The target is an SMP-30/Gluconolactonase/LRE-like region domain-containing protein from a Betaproteobacteria bacterium.

Target sequence: MGEQFGANGIAFNNAHNAMFVANTGNDTVVKIPVQSGFTAGTPEVFVNSINGADGLIIDASDNVWVAANQADEIVVVDPSGRAIAKLGDFEGIDEHGTPAGLLFPASLVFSNGFVYVTNLSLDLRLFGSPTVDSQWAAEVTRYNVARIRAQIPPLR

Starting minibinder sequence: SNFMQHVKNMAKDMIQLLKMSPSLAEAFVKFLSEMQLKIYIKYNEEEAKKAKEEGRKEEAELYERMVEILKKRLKEVQESQ

Computed backbone of the complex, before any changes:
């Protein structure tokens, strides 16, 4: 997304022995060990190429669900750092000015078997950084929260 | 705005992180950009002022401690340029 944006999302694994940080600026998720006394260990790249990595949440199996805000998708990454699903995608702007699907997904939360995702719909031309989504972001007049079933499709 | 709500939510997460561990908060702050550091400094300064005016002393102290952490990092970033 660009170095000017830095990091955004924070979440802990279920055991609270790792903190995950989405580095939106360089498209990575970083894993920071949580040592005794809640002191930070040495950061390490957990997964890369998550375009505009932003909000993230952890499921009961310690999978990381991260919004790729520049790819208009949610990427699910297992505890080993392997991407195992990509969910959502951009589906246009409806006649009411509301995004269909995902547009600049930013924050997410699990609720009742769903992931609720905020469509930030940010036009990065406001920061001097036009993107492929800029013309659609500029058409949004009704901001929304998208809903995706919180299910990981089977690989086989 | 939708962006400002995003900023508010992230700032709240940082305060919760600080309450848990200054070490974790400092580690996170190292990943913030210069632009983000300036935004969050301004936000936390405004919230500290509001908290003082409303008699919320403990909250004000957390906002002020966060400002100290952010300003220290901002100085480091600016001096490395």
């Amino acid at each position: 997304m660009g170095e000017q944006f830095g990091a955004n999302g924070i979440a802990f694994n279920n055991a609270h022995n790792a903190m995950f940080v989405a580095n939106t600026g360089n498209d990575t998720v970083v894993k920071i060990p949580v040592q005794s006394g809640f002191t930070a260990g040495t950061p390490e790249v957990f997964v890369n190429s998550i375009n505009g990595a932003d909000g993230l949440i952890i499921d009961a199996s310690d999978n990381v669900w991260v919004a790729a805000n520049q790819a208009d998708e949610i990427v699910v990454v297992d505890p080993s750092g392997r991407a195992i699903a990509k969910l959502g995608d951009f589906e246009g702007i409806d006649e009411h000015g509301t995004p269909a699907g995902l547009l600049f997904p930013a924050s997410l939360v699990f609720s009742n078997g769903f992931v609720y995702v905020t469509n930030l719909s940010l036009d990065l031309r406001l920061f001097g950084s036009p993107t492929v989504d800029s013309q659609w972001a500029a058409e949004v007049t009704r901001y929304n929260v998208a809903r995706i079933r919180a299910q990981i499709p089977p690989l086989r | 705005s939708n962006f400002m709500q995003h900023v508010k939510n992230m700032a709240k997460d940082m305060i919760q992180l600080l309450k848990m561990s200054p070490s974790l908060a400092e580690a996170f702050v190292k990943f913030l950009s210069e632009m983000q550091l300036k935004i969050y400094i301004k936000y936390n300064e405004e919230e500290a002022k509001k908290a003082k005016e409303e008699g919320r002393k403990e909250e004000a102290e957390l906002y002020e401690r966060m400002v100290e952490i952010l300003k220290k990092r901002l100085k480091e970033v600016q001096e490395s340029q």

All structures and binding effects described here are computed, and only experiments could confirm them.

## Mutant 1: Q36I

The edit Q36I, in binder helix 3, makes predicted affinity fall sharply against the starting design, which serves as the reference. Gln36 hydrogen bonds to target Asn8 and to the backbone of target Phe5 and Ala7. An isoleucine side chain cannot form such bonds, which may be why the mutant has no reliable modelled placement.

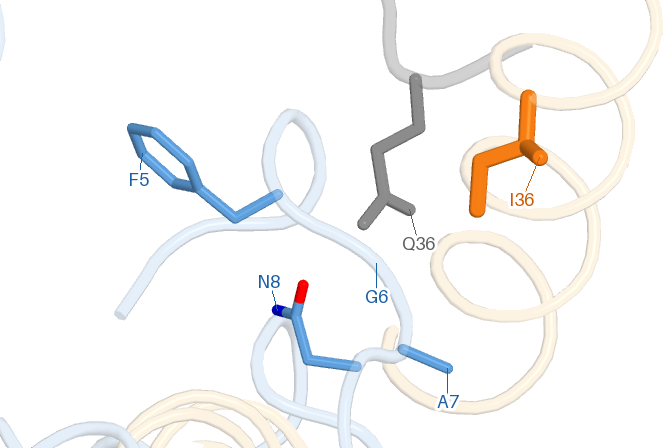
Q36I overlaid on the reference pose, with the old side chain gray, the new one orange, and target Phe5, Gly6, Ala7 and Asn8 blue. The close-ups each come from a single predicted structure, whose polar contacts are dashed; the text counts only contacts that most of the models share.

## Mutant 2: L24Q

With L24Q in helix 2, the modelled interface deteriorates badly. Leu24 sits among target Phe12, Met19, Val34, Phe38 and Ala40, whereas glutamine contacts only target Ile32 and Ala40. The binder shifts, losing hydrogen bonds to the target backbone at Gln4 and Ala7. A polar amide seems poorly suited to this hydrophobic pocket.

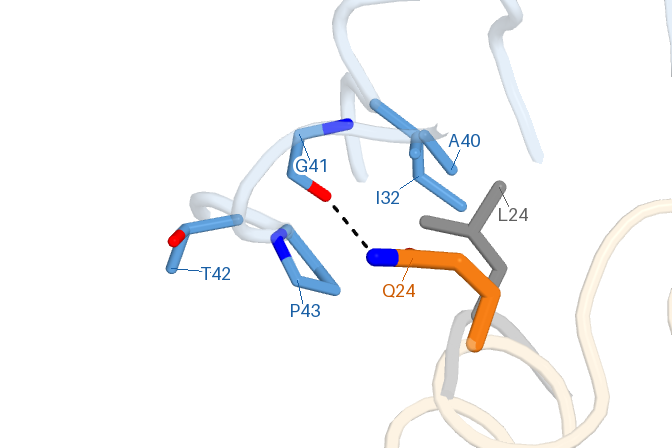
L24Q with the old binder overlaid on the new pose, near target Ile32, Ala40 and Pro43.

## Mutant 3: L24A

Shortening the same side chain with L24A is expected to hurt greatly. Of leucine's target partners, alanine keeps only Met19, and binder Met20 and Ser21 no longer rest against target Phe38. New contacts elsewhere do not compensate. Being nonpolar is apparently insufficient here: the side chain also needs enough bulk to fill the pocket.

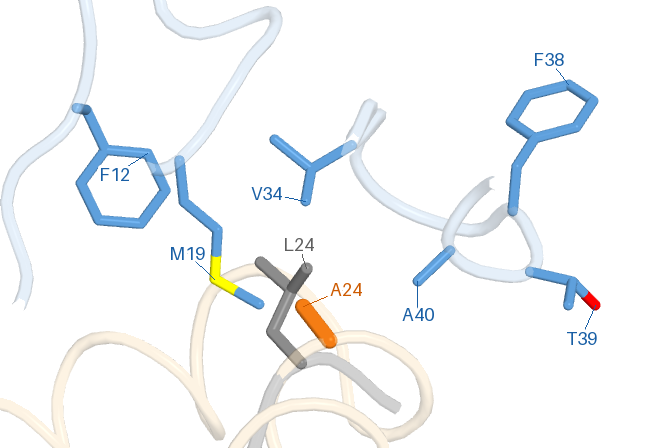
L24A among target Phe12, Met19, Val34, Phe38 and Ala40.

## Mutant 4: E68K

E68K reverses a charge in helix 4 and leaves predicted affinity about level. Neither glutamate nor lysine makes a lasting contact with the target, which probably explains the indifference. Binder Gln36 trades a hydrogen bond to the backbone of target Phe5 for one to Gly6, without evident consequence. The edit is not kept.

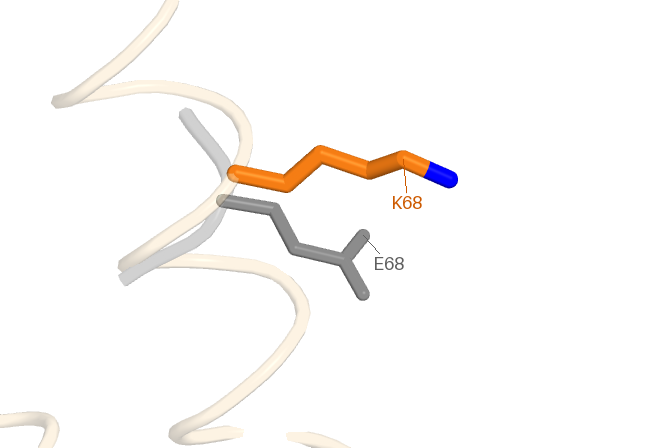
E68K, with no target residue near enough to be drawn.

## Mutant 5: S21L

Predicted affinity falls steeply with S21L, in the loop between helices 1 and 2. Ser21 lies against target Phe38 and hydrogen bonds to its backbone. Leucine has no hydroxyl and needs more room, and either difference could matter. The mutant's position on the target is too uncertain to tell them apart.

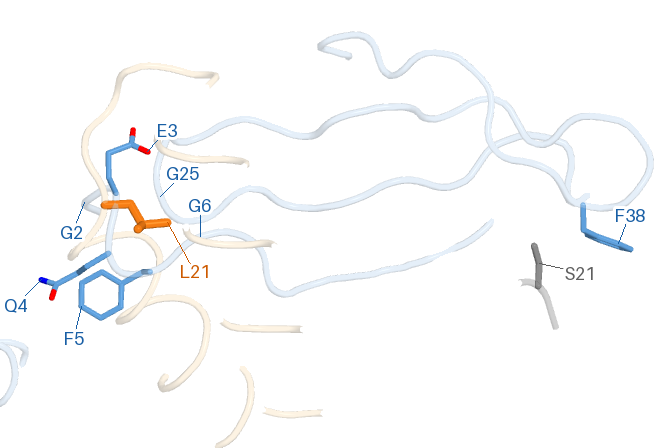
S21L overlaid on the reference pose, with target residues including Gln4, Phe5 and Phe38.

## Mutant 6: L24M

L24M in helix 2 leaves the modelled interface about as good as the reference, which stays in place. Methionine retains target Met19, Val34 and Ala40 while giving up Phe12 and Phe38. A flexible hydrophobic side chain of roughly leucine's size appears to fill the pocket adequately, unlike alanine or glutamine.

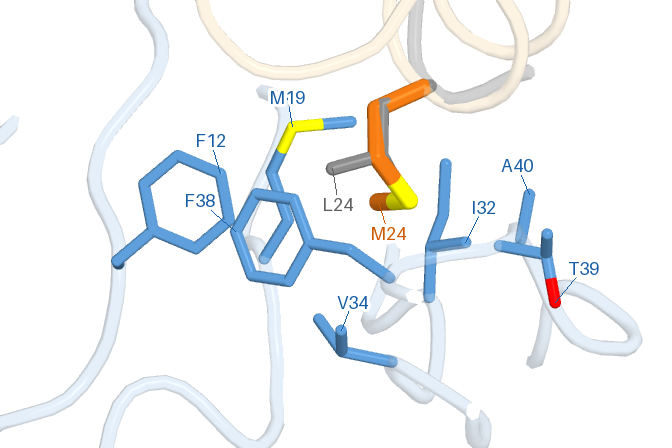
L24M surrounded by target Phe12, Met19, Ile32, Val34, Phe38 and Ala40.

## Mutant 7: L24K

Placing lysine at the same site, L24K, is expected to hurt severely. Leucine's hydrophobic contacts around target Phe12, Met19 and Val34 give way to no dependable binding arrangement. Lysine is long and flexible like methionine, so the likely problem is its charged tip, which is costly to bury away from water.

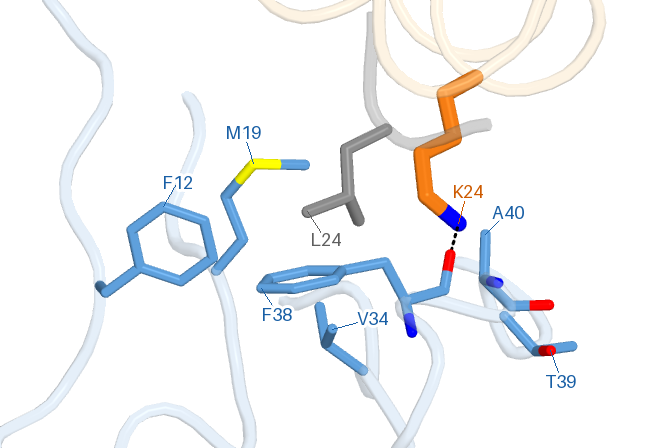
L24K shown with target Phe12, Met19, Val34, Phe38 and Ala40.

## Mutant 8: L17A

After L17A in helix 1, predicted affinity is essentially unchanged. Leu17 rests on target Phe12 and Met19, while alanine only grazes these and target Ile10. Other contacts rearrange, with binder Asp13 reaching target Ile10 and binder Met20 reaching target His16, perhaps offsetting the loss. Bulk seems less necessary here than at position 24. The reference keeps leucine.

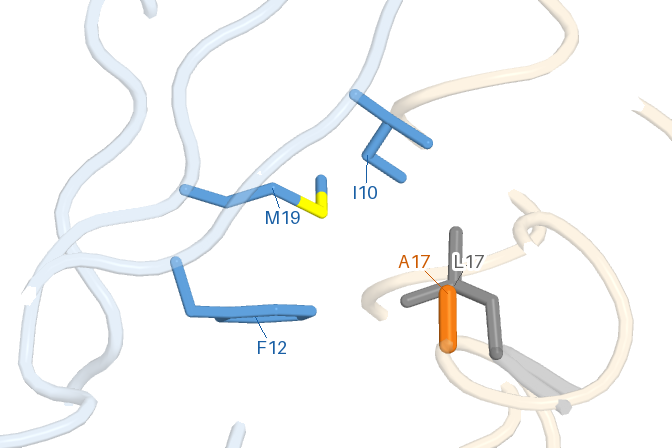
L17A beside target Ile10, Phe12 and Met19.

## Mutant 9: F28W

F28W enlarges an aromatic side chain in helix 2 and is expected neither to help nor to hurt. Tryptophan contacts target Ile10 and Val21, just as phenylalanine does, with some reshuffling of contacts nearby. This aliphatic patch seems to accommodate the larger ring without rewarding it, and Phe28 stays.

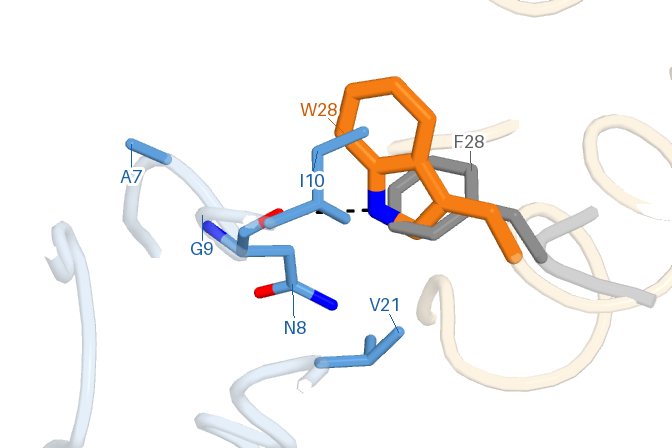
F28W next to target Ala7, Asn8, Gly9, Ile10 and Val21.

## Mutant 10: Q36W

The modelled interface deteriorates greatly when Q36W puts tryptophan in helix 3. Glutamine's amide can both donate and accept hydrogen bonds along the target stretch from Phe5 to Asn8. The bulky indole offers only a donor and probably cannot reproduce that pattern. No trustworthy pose emerges from which to read new contacts.

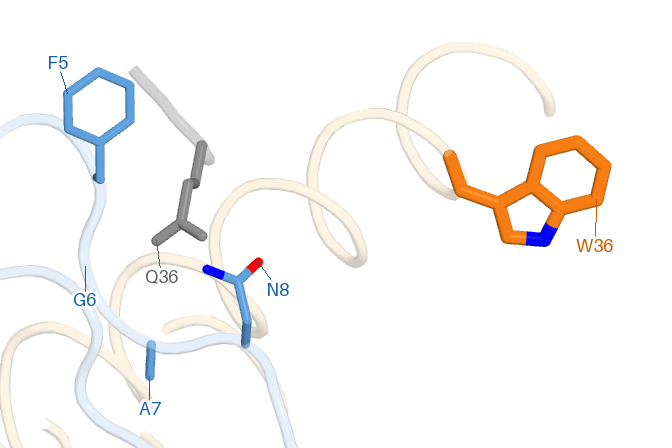
Q36W superimposed on the reference pose beside target Phe5, Gly6, Ala7 and Asn8.

## Mutant 11: Q36F

Q36F brings a smaller aromatic ring to the same position, and predicted affinity falls far below the reference. Since Gln36 lies against target Phe5, ring stacking might seem plausible, yet the mutant finds no convincing placement. A nearby aromatic partner apparently cannot make up for the loss of glutamine's hydrogen bonds.

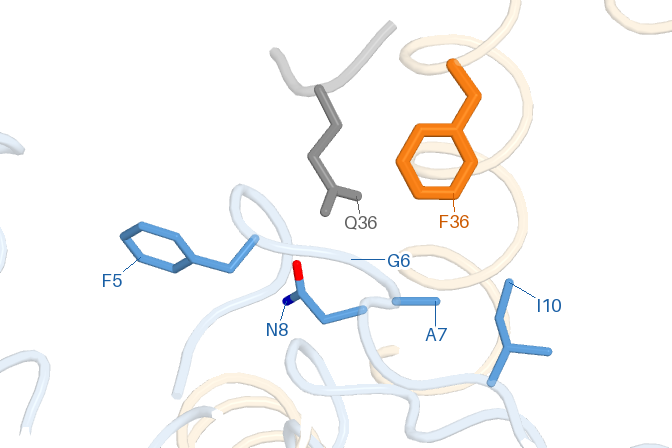
Q36F superimposed on the reference pose, with target Phe5 through Asn8 and Ile10.

## Mutant 12: N2Y

Predicted affinity holds steady with N2Y, at the start of helix 1. Asn2 touches target Leu120 and hydrogen bonds to its backbone. Tyrosine loses the bond, stays against Leu120 and adds contact with target Tyr143. The exchange may be an even one, or this position may contribute little. The reference is unchanged.

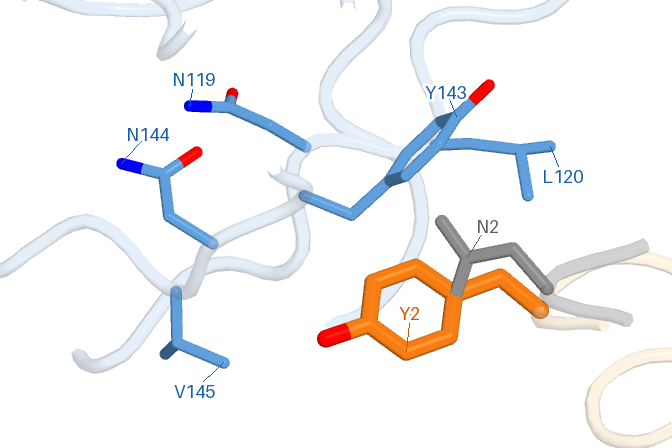
N2Y near target Asn119, Leu120 and Tyr143.

## Mutant 13: A27E

A27E adds a charge to helix 2, and the modelled interface neither improves nor deteriorates appreciably. Alanine only brushes target Ile32 and Ala40, whereas glutamate lies against both and reaches target Pro43. Its methylene groups may supply the contact while the carboxylate stays solvated. Binder Leu24 meanwhile loses touch with target Phe38, and the edit is not carried forward.

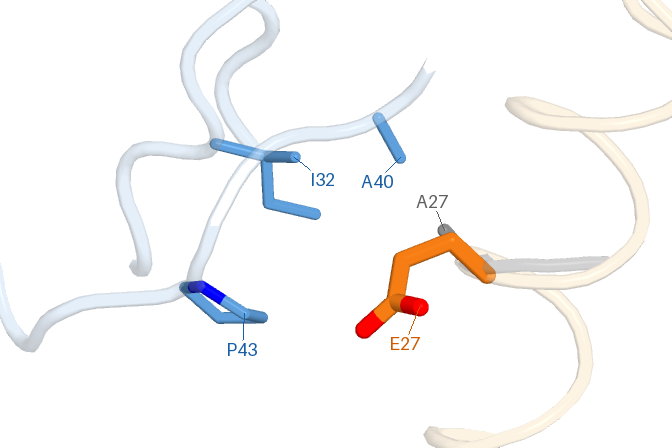
A27E alongside target Ile32, Ala40 and Pro43.

## Mutant 14: Q36L

Q36L in helix 3 is expected to hurt heavily. Leucine is close to glutamine in size but cannot replace its side-chain hydrogen bonds to target Phe5, Ala7 and Asn8, and the binder cannot be placed with confidence. Together with isoleucine, tryptophan and phenylalanine, this points to the missing amide more than to size or shape.

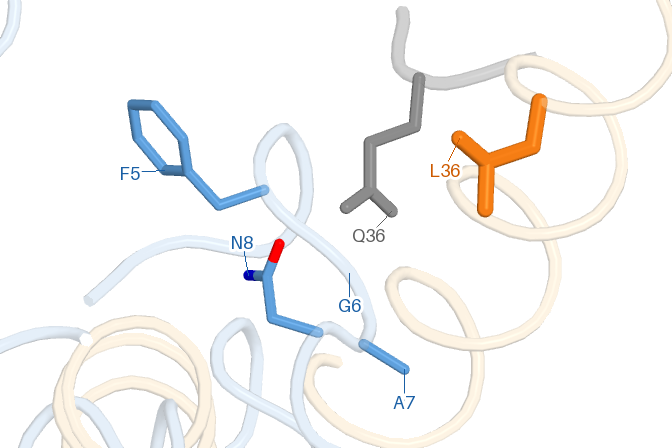
Q36L overlaid on the reference pose near target Phe5, Gly6, Ala7 and Asn8.

## Mutant 15: M10I

With M10I in helix 1, predicted affinity rises, and this mutant becomes the reference. Binder Met10 contacts target Asn8 and Ile10, and the new isoleucine keeps only Asn8, so the local contacts do not explain the gain.

Along the same helix, binder His6 now meets target Ala106, while binder Asp13 touches target Phe5 and hydrogen bonds to target Asn8. Binder Phe31 and Ser33 lose their bonds to the target backbone. The shorter, branched side chain may let helix 1 settle more favorably.

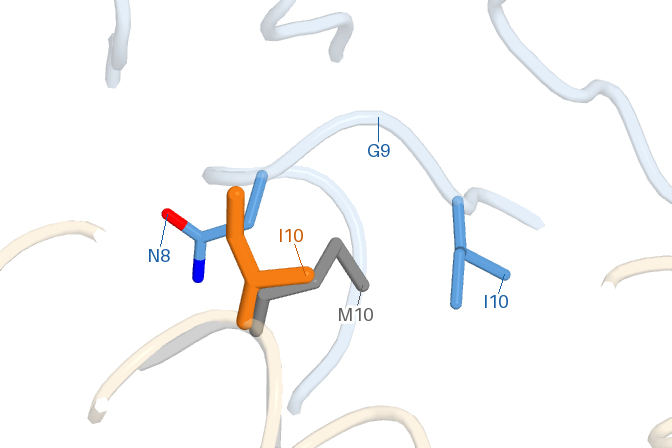
Binder edit M10I facing target Asn8, Gly9 and Ile10.

## Mutant 16: M35F

Adding M35F in helix 3 to the new reference makes no appreciable difference to predicted affinity. Methionine and phenylalanine both lean on target Phe127, suggesting that either hydrophobic group serves and that pairing aromatic rings adds little. A hydrogen bond also appears between binder His6 and target Asp54. The reference retains Met35.

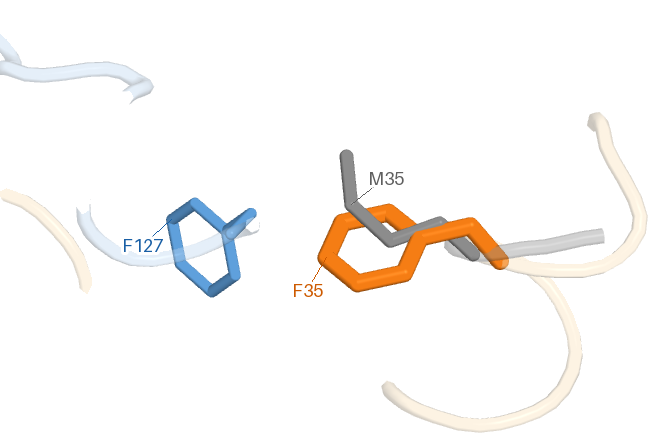
M35F beside target Phe127.

## Mutant 17: L17E

L17E in helix 1 causes the modelled interface to deteriorate sharply. In the current reference, Leu17 contacts target Phe5, Phe12 and Met19. Glutamate keeps only Phe12, the binder moves, and its Asp13 loses the hydrogen bond to target Asn8. Given that alanine is tolerated in the starting design, the likelier cause is a charge among nonpolar residues rather than lost packing alone.

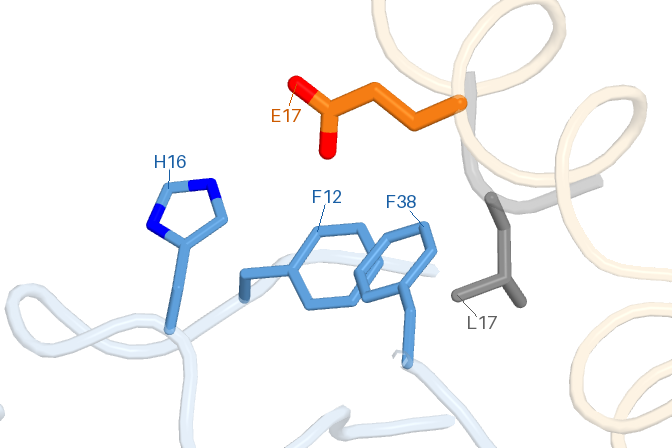
L17E with the old binder superimposed on the new pose, near target Phe12, His16 and Phe38.

## Mutant 18: L17I

L17I swaps leucine for its isomer, and predicted affinity falls. Isoleucine touches target Ile10 in place of Phe5, Phe12 and Met19. Binder Asn2 loses its hydrogen bond to target Leu120, although binder His6 gains one to target Asp54. Branching next to the backbone may impose an awkward fit that small alanine avoids, though the alanine mutant lacks M10I and is an imperfect comparison.

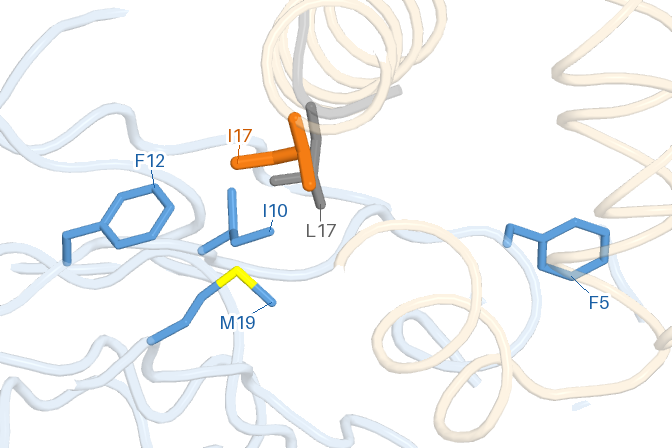
L17I among target Phe5, Ile10, Phe12 and Met19.

## Mutant 19: F31L

With F31L in helix 2, the modelled interface improves, and the edit joins M10I in the reference. Phe31 contacts target Asn23, Val30, Ile32 and Pro43. Leucine sits against target Val21 and Val30, and its backbone restores the hydrogen bond to the backbone of target Ala7. Binder Phe28 also gains target Ala7 and Asn8, so the smaller side chain may let helix 2 seat more closely.

In helix 1, His6 gains a hydrogen bond to target Asp54, while binder Asn2 and Asp13 lose theirs. The His6 bond also appears with M35F and L17I, so it is unlikely to explain the gain alone.

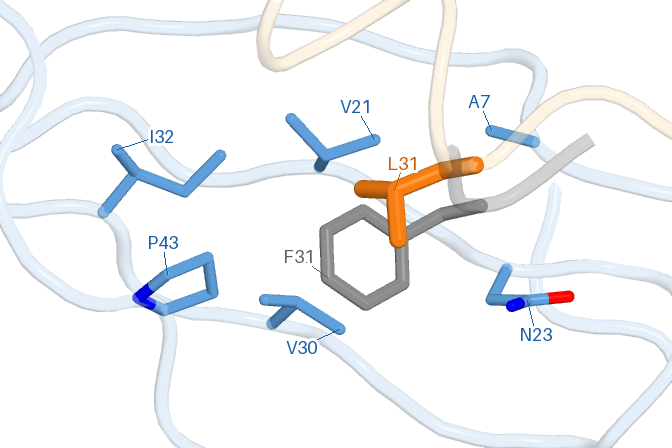
F31L with target Ala7, Val21, Asn23, Val30, Ile32 and Pro43.

## What the target wants from a binder

The best design overall carries M10I and F31L. Its predicted affinity is far above that of the starting design, and its interface is modelled with confidence.

Final sequence: SNFMQHVKNIAKDMIQLLKMSPSLAEAFVKLLSEMQLKIYIKYNEEEAKKAKEEGRKEEAELYERMVEILKKRLKEVQESQ

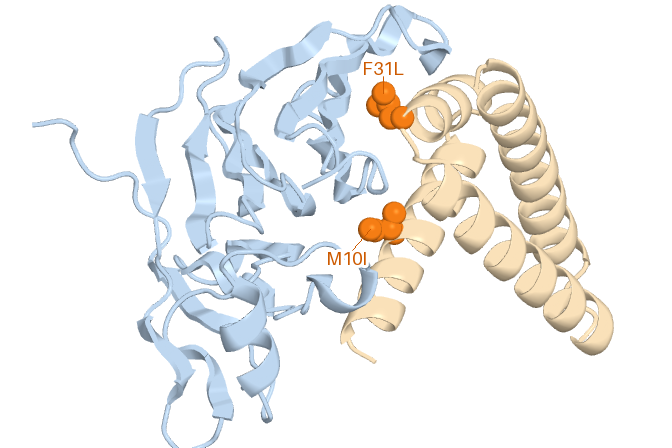
The final complex, with the target pale blue, the binder pale orange and the side chains that differ from the start as orange spheres.

The predictions favor a hydrophobic core flanked by polar side chains that bond to the target backbone. Binder position 24 needs a sizeable nonpolar residue, leucine or methionine, for the pocket around target Met19, Val34 and Ala40. Glutamine is favored at binder position 36, where it ends up bonding to target Gly6, Ala7 and Asn8, and serine at position 21, against the backbone of target Phe38.

Around these anchors, fit appears to matter more than size. The predictions prefer isoleucine at binder position 10, beside target Asn8, and leucine at 31, against target Val21 and Val30. Leucine suits binder position 17, though alanine is tolerated in the starting design. Larger side chains at binder positions 2, 27, 28 and 35 bring no predicted benefit, nor does reversing the charge at 68.

The changes to avoid, according to the predictions, are hydrophobic replacements for binder Gln36 or Ser21, a small, polar or charged residue at 24, and glutamate or, less severely, isoleucine at 17.